Scientist: The target is a major facilitator superfamily (MFS) profile domain-containing protein from Micrococcales: MSRSTILRQFAAGVFLVNAVPHGVAGVQGRRFPSPFARPPGRGLSSPTVNVAWSALNAAAGAALLRRDRTTGENAAVGAGAAIMAIFLSLYFEKSDRD

The starting minibinder is: NKKEKIKEIRKKLPELFKKAIKMLVNGPGGDEEELEKLKDEAIESVAETIEMLLEDEDEDEDDDEEIIEELLEKLLILVLIDIAEQIMYFKSSR

Predicted structure:
Amino acid sequence: MSRSTILRQFAAGVFLVNAVPHGVAGVQGRRFPSPFARPPGRGLSSPTVNVAWSALNAAAGAALLRRDRTTGENAAVGAGAAIMAIFLSLYFEKSDRD
Amino acid sequence: NKKEKIKEIRKKLPELFKKAIKMLVNGPGGDEEELEKLKDEAIESVAETIEMLLEDEDEDEDDDEEIIEELLEKLLILVLIDIAEQIMYFKSSR
């Protein structure tokens, strides 16, 4: 049940958008938080670690995306991407994520 | 036995997911040790799942697909932790 096609496409959208801040920080040469940083909540990861994490997120999103998506599946991808983008925008209002 | 290993790995998933969501909703409780434990558990679980995927003994498409699905779900848990840590970082830097 939790592995429905709709849920997979939602997750794909989340992964693809999450790749953005880490990739942007990494290519700009900035340190940025990631799950691998220490100490938790205060530590930052190197630009290289952020690029690697970004690539993993992009690969996961791509692996989840279906080629022949229904209207409902397209909506799920869009919802996941939109929700993730909104969360990121709210927390990085003056962010350098471009 | 991959099927048994998959079941063991999957047993951890609901609790890890609940902890990550609770951390997002309530914010970090200020207990750095508890957050570090959650990160270690999630990263270790991902590593275990990757090891199962890389095993050569069982090149069964059905088994590999199940393992990949578990990996993706656990990576999503890491995304939740990722968001929580970004929130913590930006709050603490004020």
């Amino acid at each position: 049940m939790s592995r429905s096609t709709i849920l997979r496409q939602f997750a794909a959208g989340v992964f693809l958008v999450n790749a953005v801040p880490h990739g942007v920080a990494g290519v700009q040469g900035r340190r940025f938080p990631s799950p691998f940083a220490r100490p938790p909540g205060r530590g930052l990861s190197s630009p290289t670690v952020n690029v690697a994490w970004s690539a993993l997120n992009a690969a996961a999103g791509a692996a989840l995306l279906r080629r022949d998506r229904t209207t409902g599946e397209n909506a799920a991808v869009g919802a996941g991407a939109a929700i993730m983008a909104i969360f990121l925008s709210l927390y990085f209002e003056k962010s350098d994520r471009d | 036995n991959k099927k048994e290993k998959i079941k063991e790995i999957r047993k951890k998933l609901p609790e890890l997911f609940k902890k990550a969501i609770k951390m997002l909703v309530n914010g970090p409780g200020g207990d750095e040790e508890e957050l570090e434990k959650l990160k270690d558990e999630a990263i270790e679980s991902v590593a275990e799942t990757i090891e199962m995927l890389l095993e050569d003994e069982d090149e069964d498409e059905d088994d590999d697909e199940e393992i990949i699905e578990e990996l993706l779900e656990k990576l999503l848990i890491l995304v939740l932790i990722d968001i929580a840590e970004q929130i913590m970082y930006f709050k603490s830097s004020r």

Colleague: Every structure and outcome here is computed, with nothing measured.

Scientist: Would you expect E36V/E73Y/V79A to destabilise the complex?

Colleague: No, predicted stability stays about the same. V36 gives up a salt bridge to target R38, and the smaller A79 keeps target F15 but loses N18. Y73 reaches target L7, which may compensate. The starting design remains the reference.

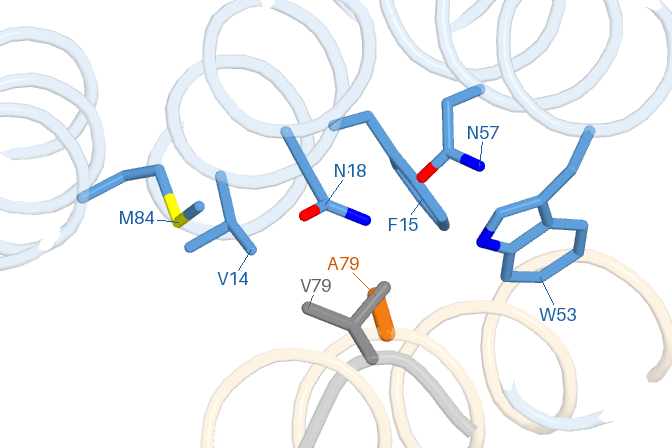
V79A is shown with the old side chain gray, the new one orange, and target residues including F15 and N18 blue. Throughout, dashed lines are the polar contacts of just the one model drawn; the discussion ignores those that don't recur across predictions.

Scientist: Does E32V/A47F/M88Y bind less well than the reference?

Colleague: No, it is predicted to bind about as well. V32 still rests against target P40 but cannot form the salt bridge to R42. Binder position 47 stays out of steady contact, and Y88 meets target G41 as methionine does.

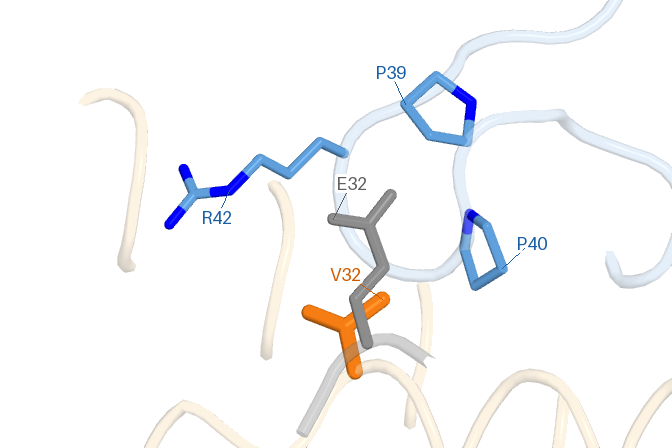
E32V appears beside target P39, P40 and R42.

Scientist: How would E36M alone change engagement with the target?

Colleague: Modelled engagement is essentially unchanged. Methionine keeps the packing against target P40 and drops the salt bridge to R38, suggesting that this charge pair is dispensable.

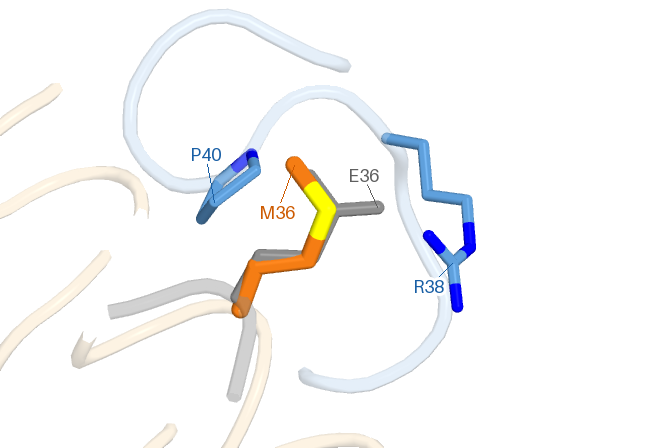
E36M is drawn with target R38 and P40.

Scientist: Would E69N/E85F destabilise the complex?

Colleague: No, stability likely stays similar. F85 lies against target loop residues P35, P40 and G41, which glutamate only grazes. That gain may be offset as N69 loses the salt bridge to target R8 and binder K39 loses its hydrogen bonds to the loop backbone.

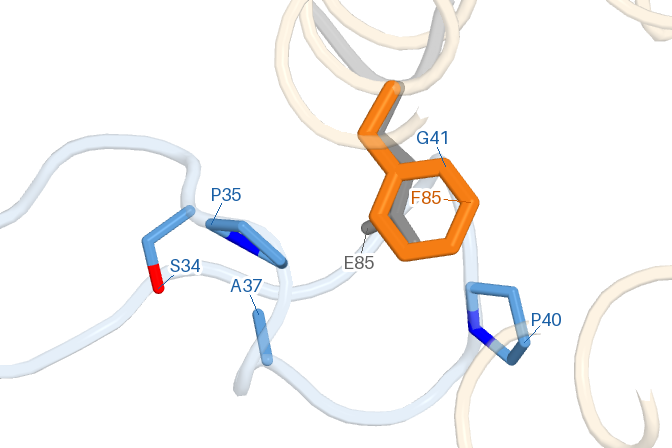
E85F appears with target P35, P40 and G41.

Scientist: Does R10D/L75H/V79T bind less well?

Colleague: No, predicted binding is comparable. H75 retains leucine's contacts with target F15, W53 and L56 and adds a hydrogen bond to N57, so a polar ring seems acceptable here. T79 loses target N18, while binder position 10, on the first helix, makes no steady contact either way.

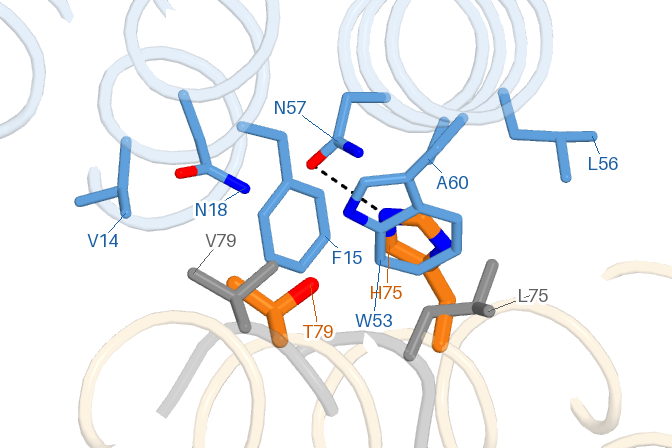
L75H/V79T is shown among target F15, N18, W53, L56 and N57.

Scientist: What would E69D/L72F/E73G do to engagement?

Colleague: It leaves computed engagement much the same. The shorter D69 still pairs with target R8, and F72 covers target A60 and L64 as leucine does. Binder position 73 has no steady partner before or after.

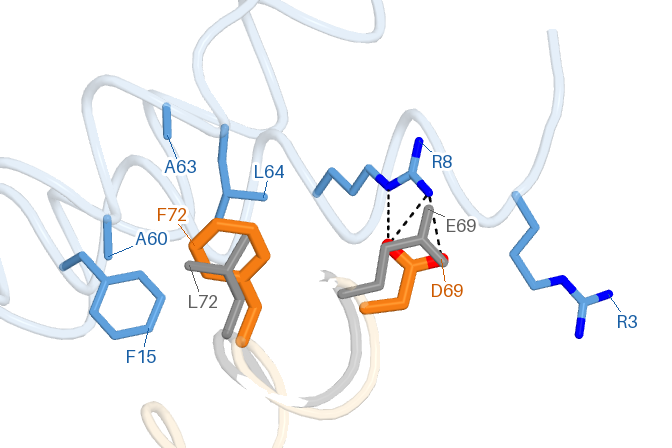
L72F/E69D is drawn with target R8, A60 and L64.

Scientist: Would you expect E85K/I87T to destabilise the complex?

Colleague: Yes, the complex is likely destabilised. In the reference, binder E85 skims the target loop and binder I87 meets target Y91. The variant cannot be placed reliably on the target, so no new contacts explain the result or single out an edit.

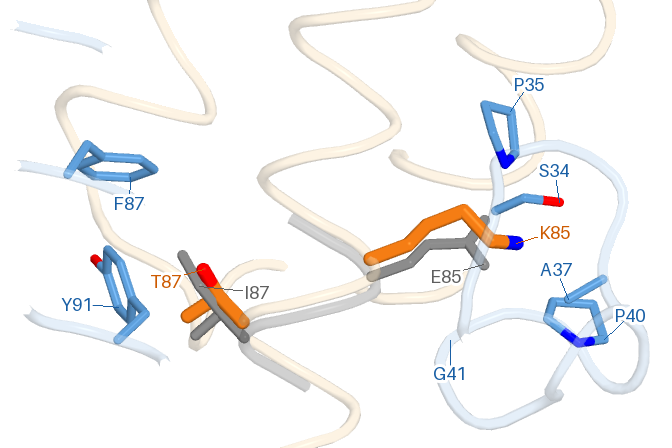
E85K/I87T appears with target P35, P40, F87 and Y91.

Scientist: Does D40Q/D82N/Y89F bind less well than the reference?

Colleague: Yes, predicted binding is weaker. Binder D82, on the third helix, hydrogen-bonds to target N18, H22 and W53. Asparagine loses those bonds, perhaps because it replaces an accepting oxygen with a donor group. But Q40 also loses the salt bridge to target R38, and F89 loses target P33 and L44, so the cause may be shared.

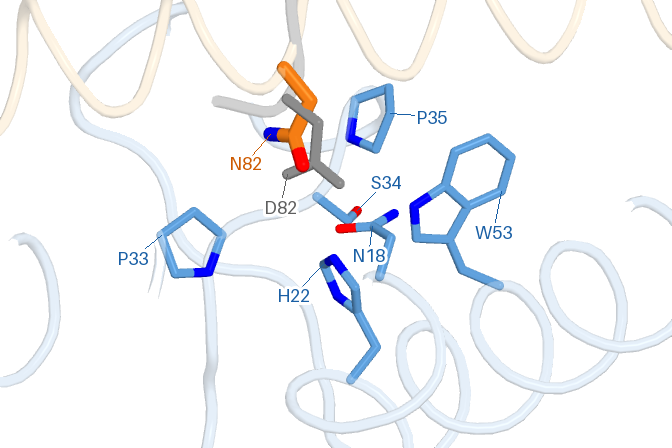
D82N is shown among target N18, H22, P35 and W53.

Scientist: How would E32I/L76F/R94N change engagement?

Colleague: It strengthens predicted engagement and becomes the reference. Where leucine meets only target F15, F76 spans A11, V14 and F15, plausibly covering that nonpolar helix face better. The terminal N94 gains contact with target D98, while I32 loses the salt bridge to target R42 and only brushes P40. No edit is isolated, and all three carry forward.

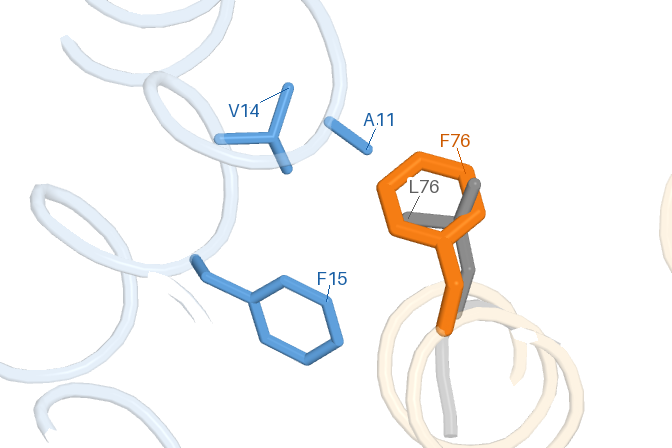
L76F appears beside target A11, V14 and F15.

Scientist: Would K39V/V79L/I87F destabilise this new complex?

Colleague: No, modelled stability holds about level. L79 extends from target F15 to V14 and N18, but V39 cannot make lysine's hydrogen bonds to the target loop. Binder F87 keeps contact with the target's own F87 and loses Y91. Gains and losses may cancel.

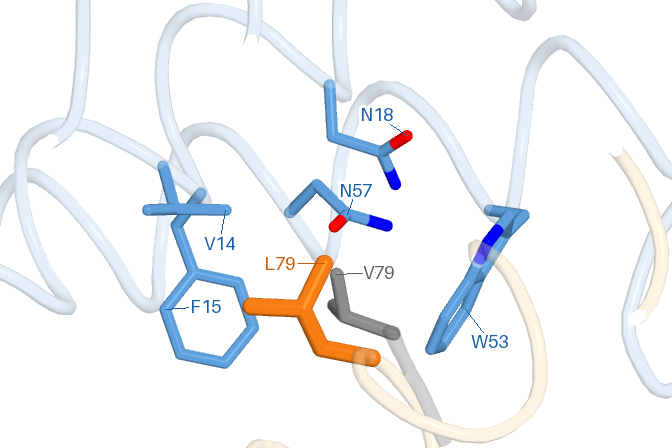
V79L is drawn with target V14, F15 and N18.

Scientist: Does L35G/E36K/E73A bind less well?

Colleague: No, about as well in the prediction. G35 nearly lets go of target P40, while K36 keeps that proline but loses the salt bridge to R38. A73 remains without a steady partner. Binder P28 now meets target P40 and G41, possibly making up the difference.

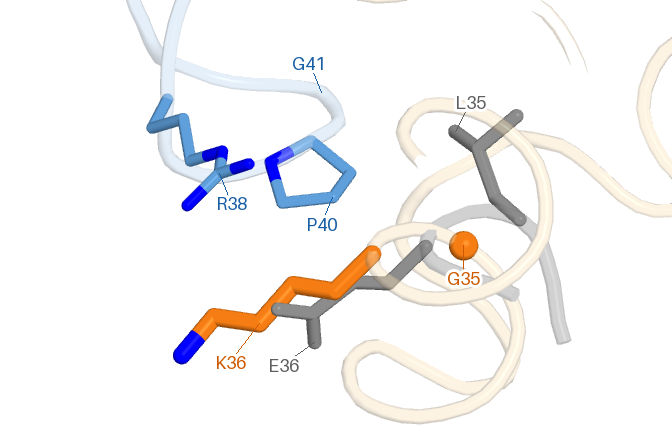
E36K/L35G appears with target R38, P40 and G41.

Scientist: How would E36Y/L78F affect engagement?

Colleague: It weakens predicted engagement. F78 adds target F36 to leucine's partners, P35 and W53, but binder I43 loses F36 and binder K39 stops packing against P35. The ring may displace these neighbours. Y36 also loses the salt bridge to target R38; other designs tolerate that, although tyrosine itself could contribute.

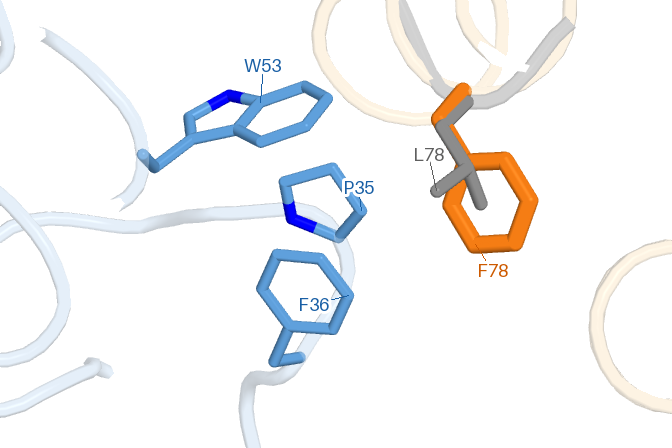
L78F is shown beside target P35, F36 and W53.

Scientist: Would you expect L13M/E73D/F90Y to destabilise the complex?

Colleague: No, stability is likely little changed. D73 gains a salt bridge to target R8, and Y90 trades target F32 and F92 for Y91 while keeping S95. Binder position 13 stays off the interface. The added charge pair brings no clear net benefit in this combination.

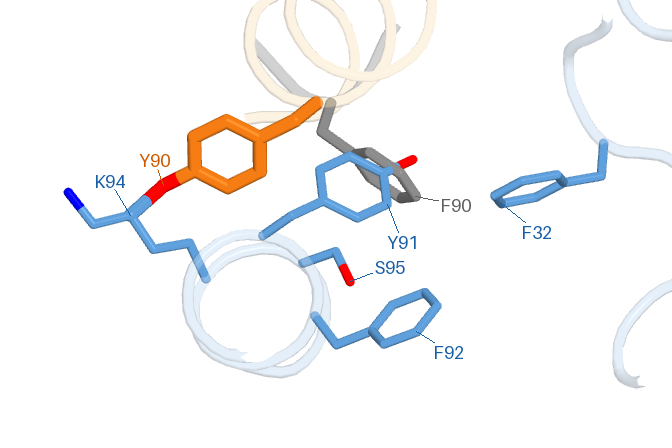
F90Y appears among target F32, Y91, F92 and S95.

Scientist: Does E85A/Q86M bind less well than the reference?

Colleague: No, it is predicted to bind better, and both edits join the reference. Glutamine touches target F32, whereas M86 also reaches P33, F87 and L88, a hydrophobic patch that may suit a flexible nonpolar chain. A85 keeps target P40 but gives up a hydrogen bond to the G41 backbone. Their contributions cannot be separated.

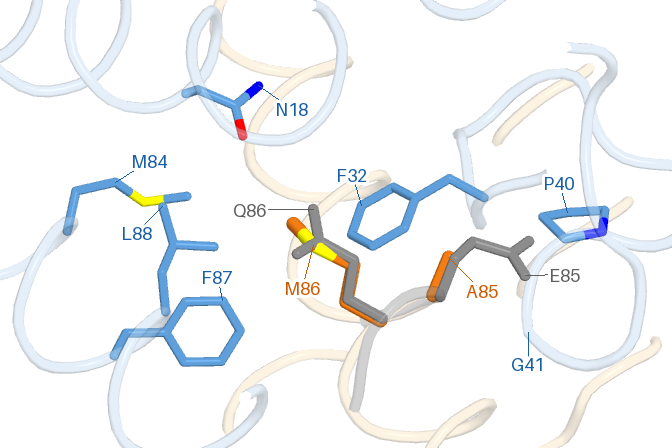
Q86M/E85A is drawn with target F32, P40, G41, F87 and L88.

Scientist: How would I83M change engagement?

Colleague: This single edit strengthens computed engagement and is kept. Methionine touches target M84 and F87 just as isoleucine does, so its partners alone don't explain the gain. An unbranched chain may let its neighbours settle differently: binder M86 trades target F32 for Y91, and binder F90 gains target K94.

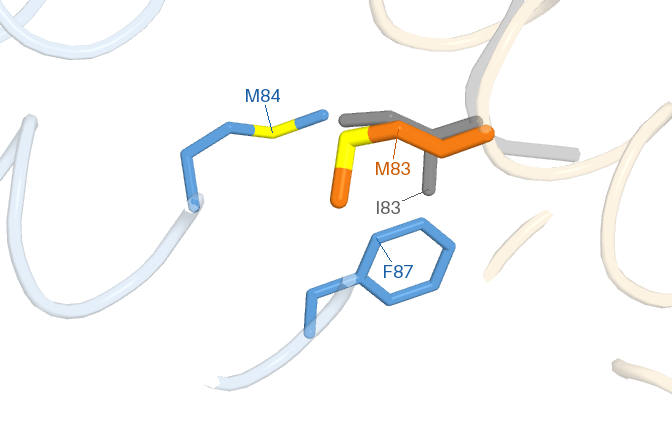
I83M appears beside target M84 and F87.

Scientist: Would E69D/E73G/F90L destabilise the complex?

Colleague: No, the complex is likely stabilised, and these edits are kept. D69 preserves the salt bridge to target R8, G73 has no steady partner, and L90 retains phenylalanine's contacts with target Y91, K94 and S95. Binder V79 regains target W53. E69D/E73G gives no gain earlier alongside L72F, hinting that leucine fits better at position 90, but the backgrounds differ.

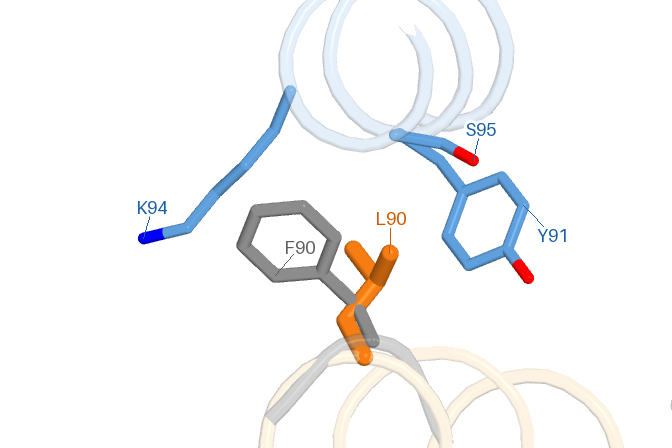
F90L is shown with target Y91, K94 and S95.

Scientist: Which design is best overall?

Colleague: The one carrying E32I/E69D/E73G/L76F/I83M/E85A/Q86M/F90L/R94N. It is predicted to be far better than the start, with a confidently modelled interface: NKKEKIKEIRKKLPELFKKAIKMLVNGPGGDIEELEKLKDEAIESVAETIEMLLEDEDEDEDDDEEIIDELLGKLFILVLIDMAAMIMYLKSSN

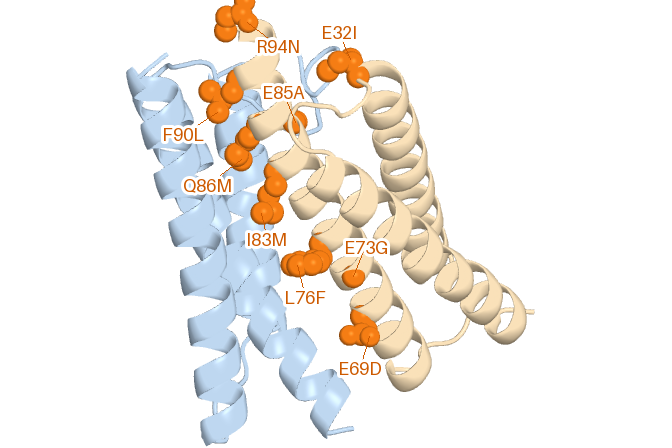
The final complex shows the target in pale blue, the binder in pale orange, and side chains changed from the start as orange spheres.

Scientist: What does this target want from a binder?

Colleague: The predictions favor a largely nonpolar third helix around a polar anchor, binder D82, which hydrogen-bonds to target N18, H22 and W53. They favor methionine at binder position 83 against target M84 and F87. With support only from combined edits, they also favor an aromatic ring at 76 against target A11, V14 and F15, alanine at 85, methionine at 86 and leucine at 90.

The best design also keeps aliphatic chains at 72, 75, 78 and 79 along the target helices, an acid at 69 facing target R8, and binder Y89 against the target loop. The salt bridges from binder positions 32 and 36 appear expendable.

The predictions argue against an amide at 82, extra bulk at 78, and lysine at 85 paired with threonine at 87, though each warning comes from a design with several edits.